The target is a LytR/AlgR family response regulator transcription factor from Coprobacillaceae.

Target sequence: MLLKDIFYMERKLRTTFIVTPTHTYSTSEKLEDLLKRLGETFAMPHRSYIINLKMVQEITKDSALLVDGTSIPISRSYYKTLKDQINNLIP

Starting nanobody, numbered sequentially: QLQLVESGGGLVQAGGSMRLSCAASGTSGYVVMGWHRQAPGKQRELVAKIFVDDTTYDDSVKGRFTISRDNTKNTVYLQMNSLKVEDTAVYYCAALLLANLGKAYWGQGTQVTVSS

Co-folded model of the target and the binder:
Amino acid sequence: MLLKDIFYMERKLRTTFIVTPTHTYSTSEKLEDLLKRLGETFAMPHRSYIINLKMVQEITKDSALLVDGTSIPISRSYYKTLKDQINNLIP
Amino acid sequence: QLQLVESGGGLVQAGGSMRLSCAASGTSGYVVMGWHRQAPGKQRELVAKIFVDDTTYDDSVKGRFTISRDNTKNTVYLQMNSLKVEDTAVYYCAALLLANLGKAYWGQGTQVTVSS
């Protein structure tokens, strides 16, 4: 599995699902632990999601639209951190 | 293919107003759009940028310039009021597409000249 192929990850109960164009993988690892190993182009928009910023087509205050049409919620408490992370990627 | 086209520049008297426009084509999904300027003999500098609806301004233009964005047209605007001779520069539109993080796309620039 290549990191560049990941659309998003979703935490459901005790399982994290990792969604790619061709397959969905699963792990018991928590999102916070996974994020530490993913690098700066991945972000948490919501307590239950990690998104690949390179797969994002559009961001509003309450959602991220991915290039495959998937809409991921952005919670109010994560919006500022997401904004700051994206702004830090801009030279 | 991404293209940014500036318009609206020209000659204006000090104290006057001018509105710049920048239309983005090719794709959608520009997460940050903004304006930079470059005066003769100086480095290009940020004037204003907008992330979703959050704006950032250089201190020299706060209260005088306003950035806004129309996502339905992929267009960003810069309203420039109370213009000063030191605002004279080439103004460049810039955009960041998340798929190509770390690389800004630039327009060709539009000249703004403020005469005293």

All structures and binding outcomes here are computed, not measured.

Problem: The first trial gives the binder glutamine in place of Lys49 (grazing target Asn87), phenylalanine in place of Val52 (against target Ile59 and Thr60) and valine in place of Gly102 (grazing target Leu89 and Pro91). Does this weaken binding?

Solution: Yes, predicted binding falls sharply, and the starting design remains the baseline. No reliable pose emerges to explain why.

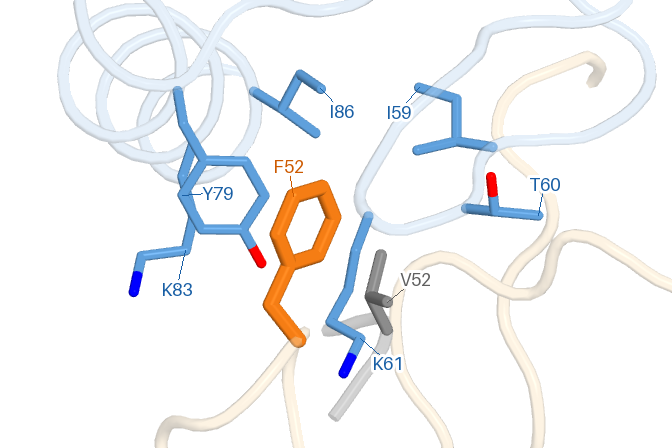
Phenylalanine in place of Val52 near target Ile59 and Thr60, with the old side chain gray, the new orange and the target blue. Throughout, dashed lines are the polar contacts of just the one model drawn; a bond that most other predictions lack is treated as absent in the text.

Problem: Take asparagine in place of Tyr30 (no steady contact), isoleucine in place of Val32 (against target Ile90) and serine in place of Asp54 (bonded to target Tyr79 and Lys83). Would adopting these improve the binder?

Solution: Yes, a predicted improvement, and the new baseline. In a shifted pose, Asn30 hydrogen-bonds to target Ile59's backbone, Ile32 meets target Ile86, and Ser54 hydrogen-bonds to target Asp84 and Asn87. Binder Lys49 gains bonds to the target backbone. This polar network probably helps, though no substitution earns sole credit.

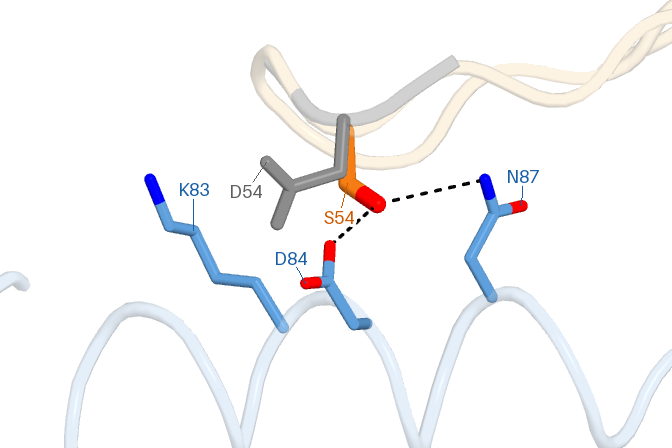
Serine in place of Asp54 near target Lys83, Asp84 and Asn87, with the old binder overlaid on the new pose.

Problem: Binder Thr56 hydrogen-bonds to target Asn87. With lysine in place of Thr56, does the binder hold more tightly?

Solution: Seemingly yes: the predicted gain is large, and this becomes the baseline. Lys56 hydrogen-bonds to target Asn88 instead, plausibly thanks to its longer reach.

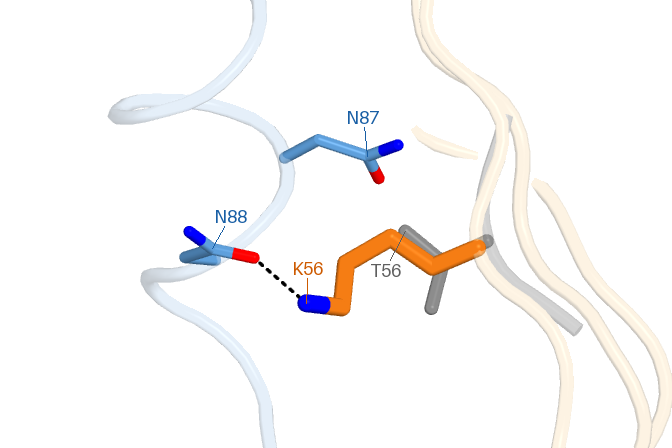
Lysine in place of Thr56, near target Asn87 and Asn88.

Problem: Consider tyrosine in place of Asn30 (bonded to target Ile59), methionine in place of Phe51 (against target Ile59, Lys83, Ile86 and Asn87) and leucine in place of Asp53 (salt-bridged to target Lys83). Would this variant lose grip?

Solution: Yes, its modelled grip loosens greatly. The pose shifts, bringing Tyr30 to target Val56 and Gln57, Met51 to target Ile90 and Leu53 to target Tyr79. These contacts probably cannot replace the aromatic packing and salt bridge.

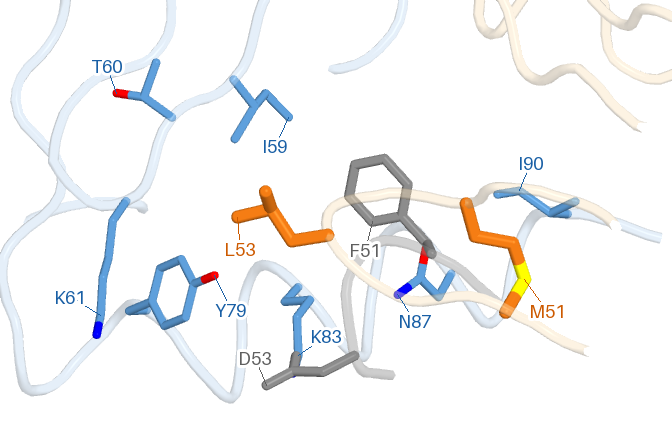
Methionine in place of Phe51 and leucine in place of Asp53, near target Tyr79, Lys83 and Ile90.

Problem: Leucine goes in place of Ile50 (grazing target Asn87), Phe51 (against target Ile59 and the Lys83 helix) and Ala99 (against target Gln57). Does this favour binding or disfavour it?

Solution: It strongly disfavours predicted binding. The pose is uncertain, though losing the aromatic ring may contribute.

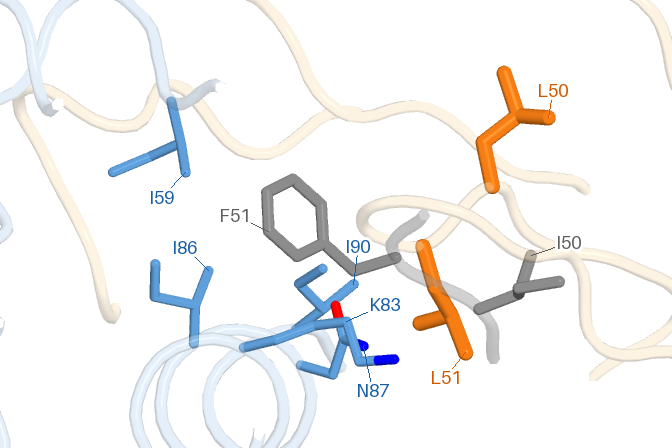
Leucine in place of Phe51 and Ile50, near target Ile86 and Asn87.

Problem: Binder Val52 rests against target Lys83. Does glutamine in place of Val52 weaken binding?

Solution: Yes, the predicted loss is large, although Gln52 keeps that contact and hydrogen-bonds to target Tyr79 and Ile59. Stripping water from its amide may cost more than those bonds repay.

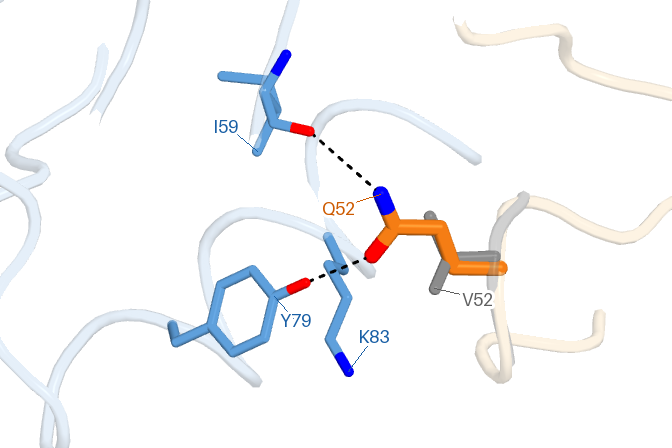
Glutamine in place of Val52, near target Ile59, Tyr79 and Lys83.

Problem: Take isoleucine in place of Leu96 (against target Ile90), arginine in place of Ala99 (against target Gln57) and aspartate in place of Asn100 (no lasting contact). Would switching improve on the baseline?

Solution: No, it is predicted to be a lateral move, and the baseline stays. Their contacts are unchanged, suggesting tolerant positions.

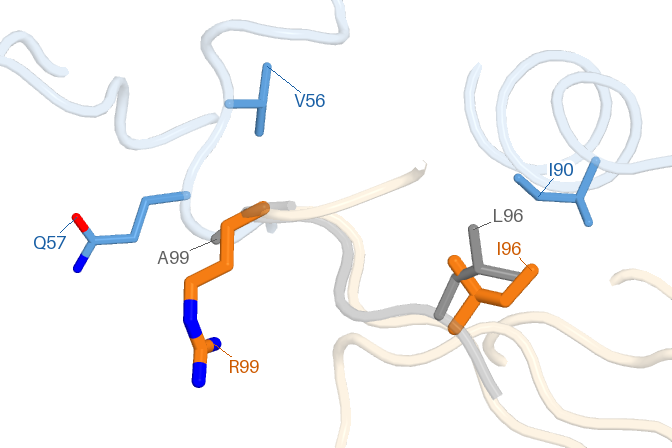
Arginine in place of Ala99 and isoleucine in place of Leu96, near target Gln57 and Ile90.

Problem: This trial puts isoleucine in place of Asn30 (bonded to target Ile59), histidine in place of Ile50 (brushing target Asn87) and glutamine in place of Phe51 (against target Ile59 and Ile86). Does it hold more tightly?

Solution: Seemingly not; its computed grip is far looser, with no dependable pose. Losing both a hydrogen-bonding amide and a hydrophobic ring could explain it.

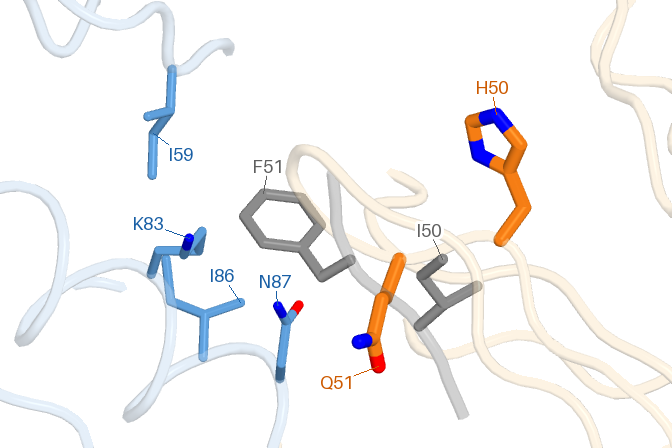
Glutamine in place of Phe51 and histidine in place of Ile50, near target Ile86 and Asn87.

Problem: Consider arginine in place of Ser54 (bonded to target Asp84 and Asn87), valine in place of Leu96 (against target Ile90) and threonine in place of Leu98 (against target Glu58). Would the binder lose grip?

Solution: Yes, its predicted grip loosens. Val96 keeps its contact, and Thr98 bonds to target Gln57's backbone. Arg54 salt-bridges target Asp84, but repulsion from target Lys80 and the loss of serine's side-chain bonds may outweigh that.

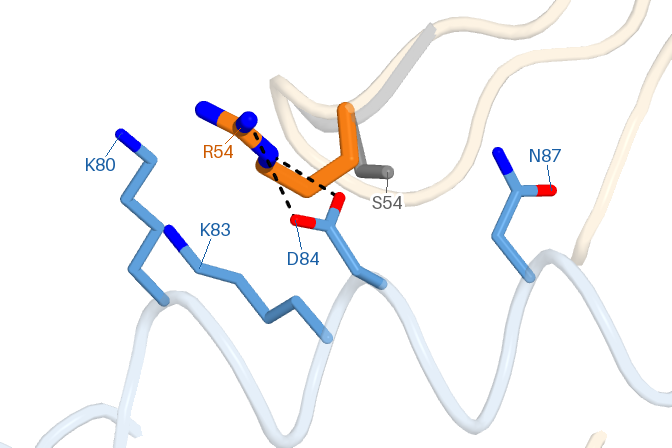
Arginine in place of Ser54, near target Lys80 and Asp84.

Problem: Binder Phe51 nestles among target Ile59, Lys83, Ile86 and Asn87. Does tryptophan in place of Phe51 favour binding or disfavour it?

Solution: It heavily disfavours modelled binding, leaving no trustworthy pose. The larger ring probably does not fit.

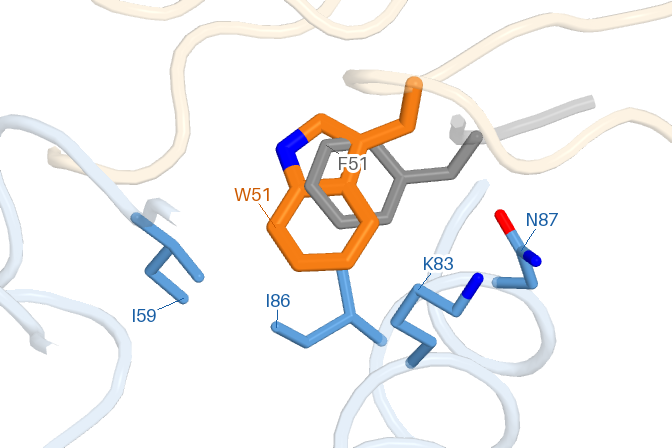
Tryptophan in place of Phe51, near target Ile59, Lys83, Ile86 and Asn87.

Problem: Binder Lys56 hydrogen-bonds to target Asn88. Does serine in place of Lys56 weaken binding?

Solution: Yes, predicted binding weakens. Ser56 only brushes target Asn87 and, like threonine, seems too short to reach target Asn88.

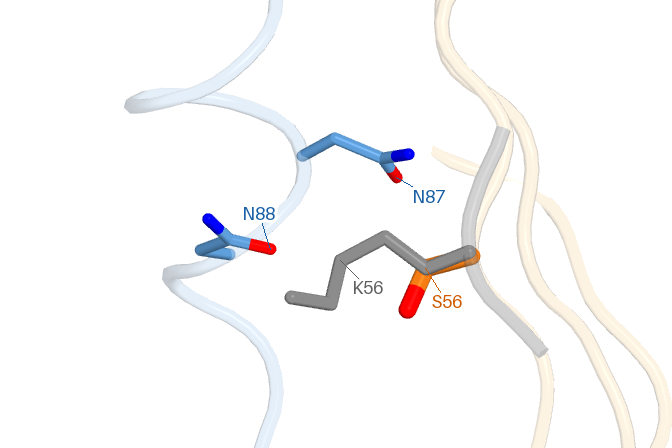
Serine in place of Lys56, near target Asn87 and Asn88.

Problem: Take alanine in place of both Val31 and Leu96, and aspartate in place of Gly102. Only Leu96 has a steady contact, with target Ile90. Would adopting these improve the binder?

Solution: Yes, a predicted improvement, which becomes the baseline. Ala31 has no steady partner, while Ala96 and Asp102 merely graze target Ile90 and Lys54, respectively. Binder Ile32 gains target Ile90, and binder Leu98 gains target Gln57, so the benefit may be indirect.

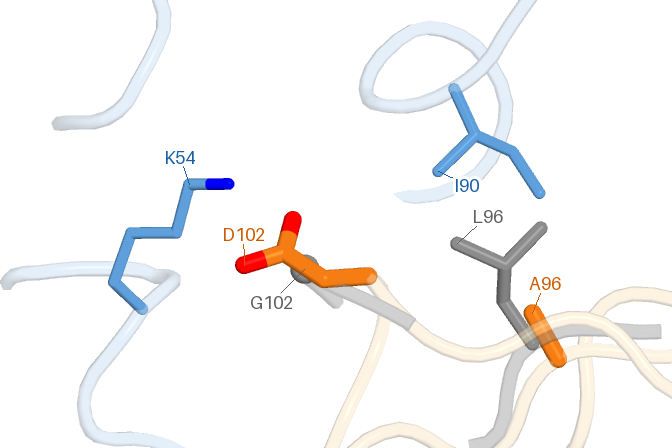
Alanine in place of Leu96 and aspartate in place of Gly102, near target Lys54 and Ile90.

Problem: Consider histidine in place of Asn30 (bonded to target Ile59), methionine in place of Ile32 (against target Ile86 and Ile90) and lysine in place of Ser54 (bonded to target Asp84 and Asn87). Is the hold tighter?

Solution: Seemingly not; the predicted hold is much looser, and the pose unresolved. Larger side chains may disrupt the close hydrogen bonds.

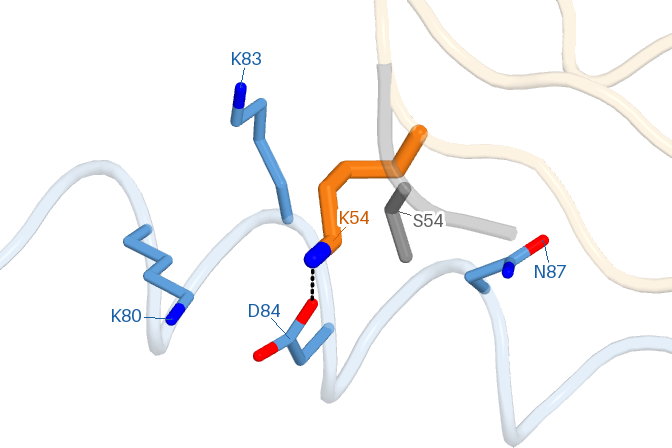
Lysine in place of Ser54, near target Lys80 and Asp84.

Problem: This trial puts phenylalanine in place of Ile32 (against target Ile86 and Ile90), leucine in place of Phe51 (against target Ile59 and the Lys83 helix) and arginine in place of Lys56 (now only skimming target Asp84, Asn87 and Asn88). Would it lose grip?

Solution: Yes, a large loss is predicted. Phe32 keeps both contacts and Arg56 meets target Asn87, but Leu51 misses target Ile59 and binder Ser54 loses target Asp84, probably to the design's cost.

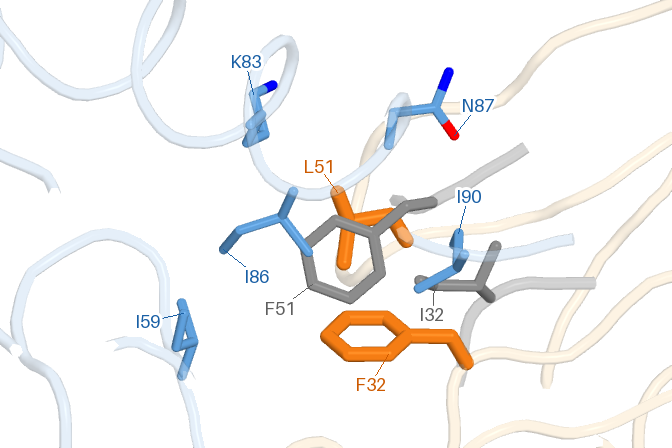
Leucine in place of Phe51 and phenylalanine in place of Ile32, near target Ile59, Ile86 and Ile90.

Problem: Tyrosine goes in place of Asp53 (salt-bridged to target Lys83) and Ala96 (grazing target Ile90), with threonine in place of Ser54 (bonded to target Asp84 and Asn87). Is binding favoured or disfavoured?

Solution: Strongly disfavoured, by prediction. Tyr96 leans on target Ile90, but Tyr53 finds no steady partner and Thr54 hydrogen-bonds only through its backbone. The lost polar contacts likely matter.

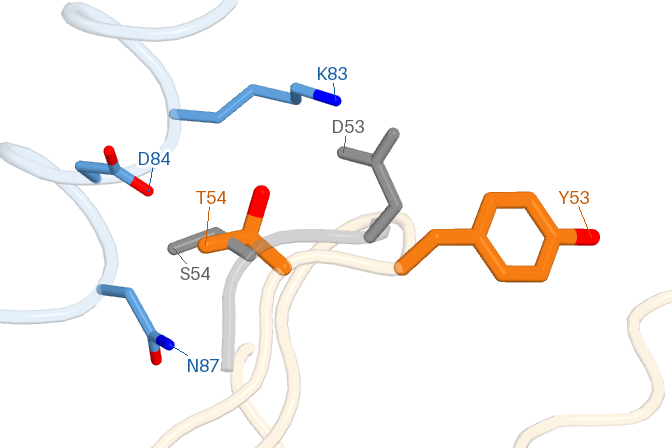
Threonine in place of Ser54 and tyrosine in place of Asp53, near target Lys83, Asp84 and Asn87.

Problem: Take arginine in place of Lys49 (bonded to the target backbone at Asn87 and Ile90), glycine in place of Asp53 (paired with target Lys83) and aspartate in place of Ser54 (bonded to target Asp84 and Asn87). Does binding weaken?

Solution: Yes, computed binding drops steeply. The pose shifts: Arg49 keeps its bond to target Asn87 but not Ile90, Gly53 cannot form a salt bridge, and Asp54 turns to target Tyr79, perhaps repelled by target Asp84.

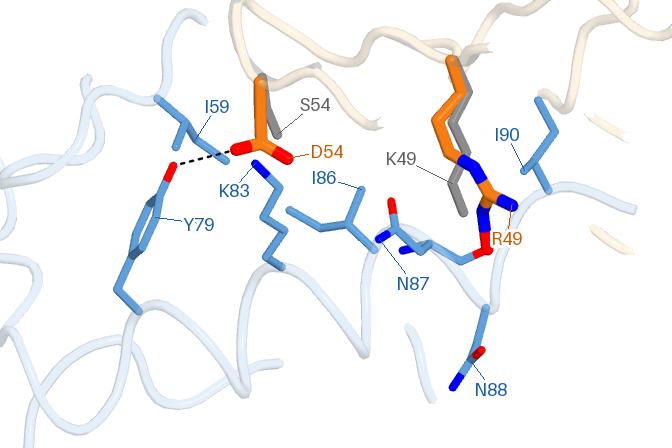
Aspartate in place of Ser54 and arginine in place of Lys49 near target Tyr79 and Asn87, with the old binder overlaid on the new pose.

Problem: Consider phenylalanine in place of Asn30 (bonded to target Ile59), aspartate in place of Ser54 (bonded to target Asp84 and Asn87) and glycine in place of Asp102 (brushing target Lys54). Would switching improve on the baseline?

Solution: No, it is a major predicted setback. Without a credible pose, lost hydrogen bonds are only a possible cause.

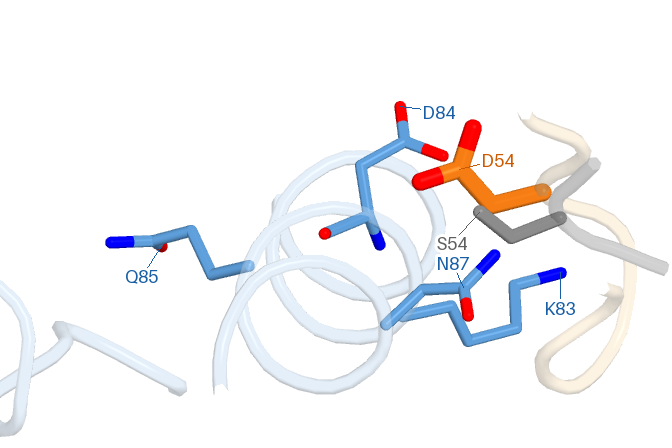
Aspartate in place of Ser54 near target Asp84 and Asn87, with the variant overlaid on the baseline pose.

The best design comes from the twelfth trial, carries the second and third trials' substitutions, and is predicted to bind far better than the start: QLQLVESGGGLVQAGGSMRLSCAASGTSGNAIMGWHRQAPGKQRELVAKIFVDSTKYDDSVKGRFTISRDNTKNTVYLQMNSLKVEDTAVYYCAAALLANLDKAYWGQGTQVTVSS

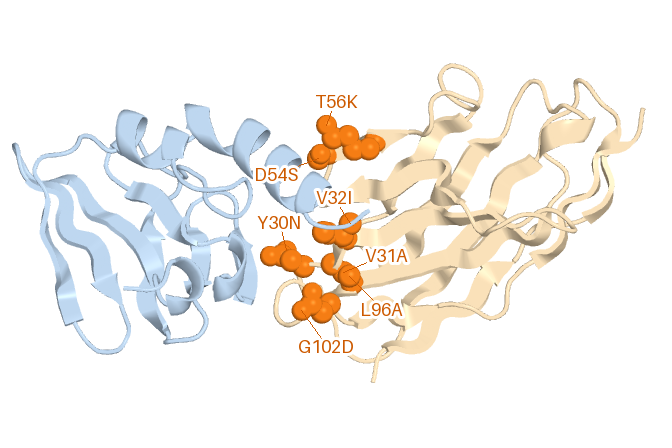
The final complex, with the target pale blue, the binder pale orange and changed side chains as orange spheres.

The predictions favour a closely fitted hydrophobic centre: binder Phe51 between target Ile59 and the Lys83 helix, Ile32 against target Ile86 and Ile90, and Val52 against target Lys83. Binder Leu98 and Leu101 add packing on target Val56 to Glu58 and Leu89, respectively.

Around this centre, they favour binder Asn30 and Lys49 bonding to the target backbone, an acidic Asp53 facing target Lys83, and a small Ser54 bonding to target Asp84 and Asn87. Lysine beats threonine and serine at binder position 56, although its bond to target Asn88 does not persist.

They disfavour tryptophan at binder position 51 and glutamine at 52. Every variant replacing binder Asn30, Phe51, Asp53 or Ser54 also fares worse, though mostly with other substitutions that could share the blame.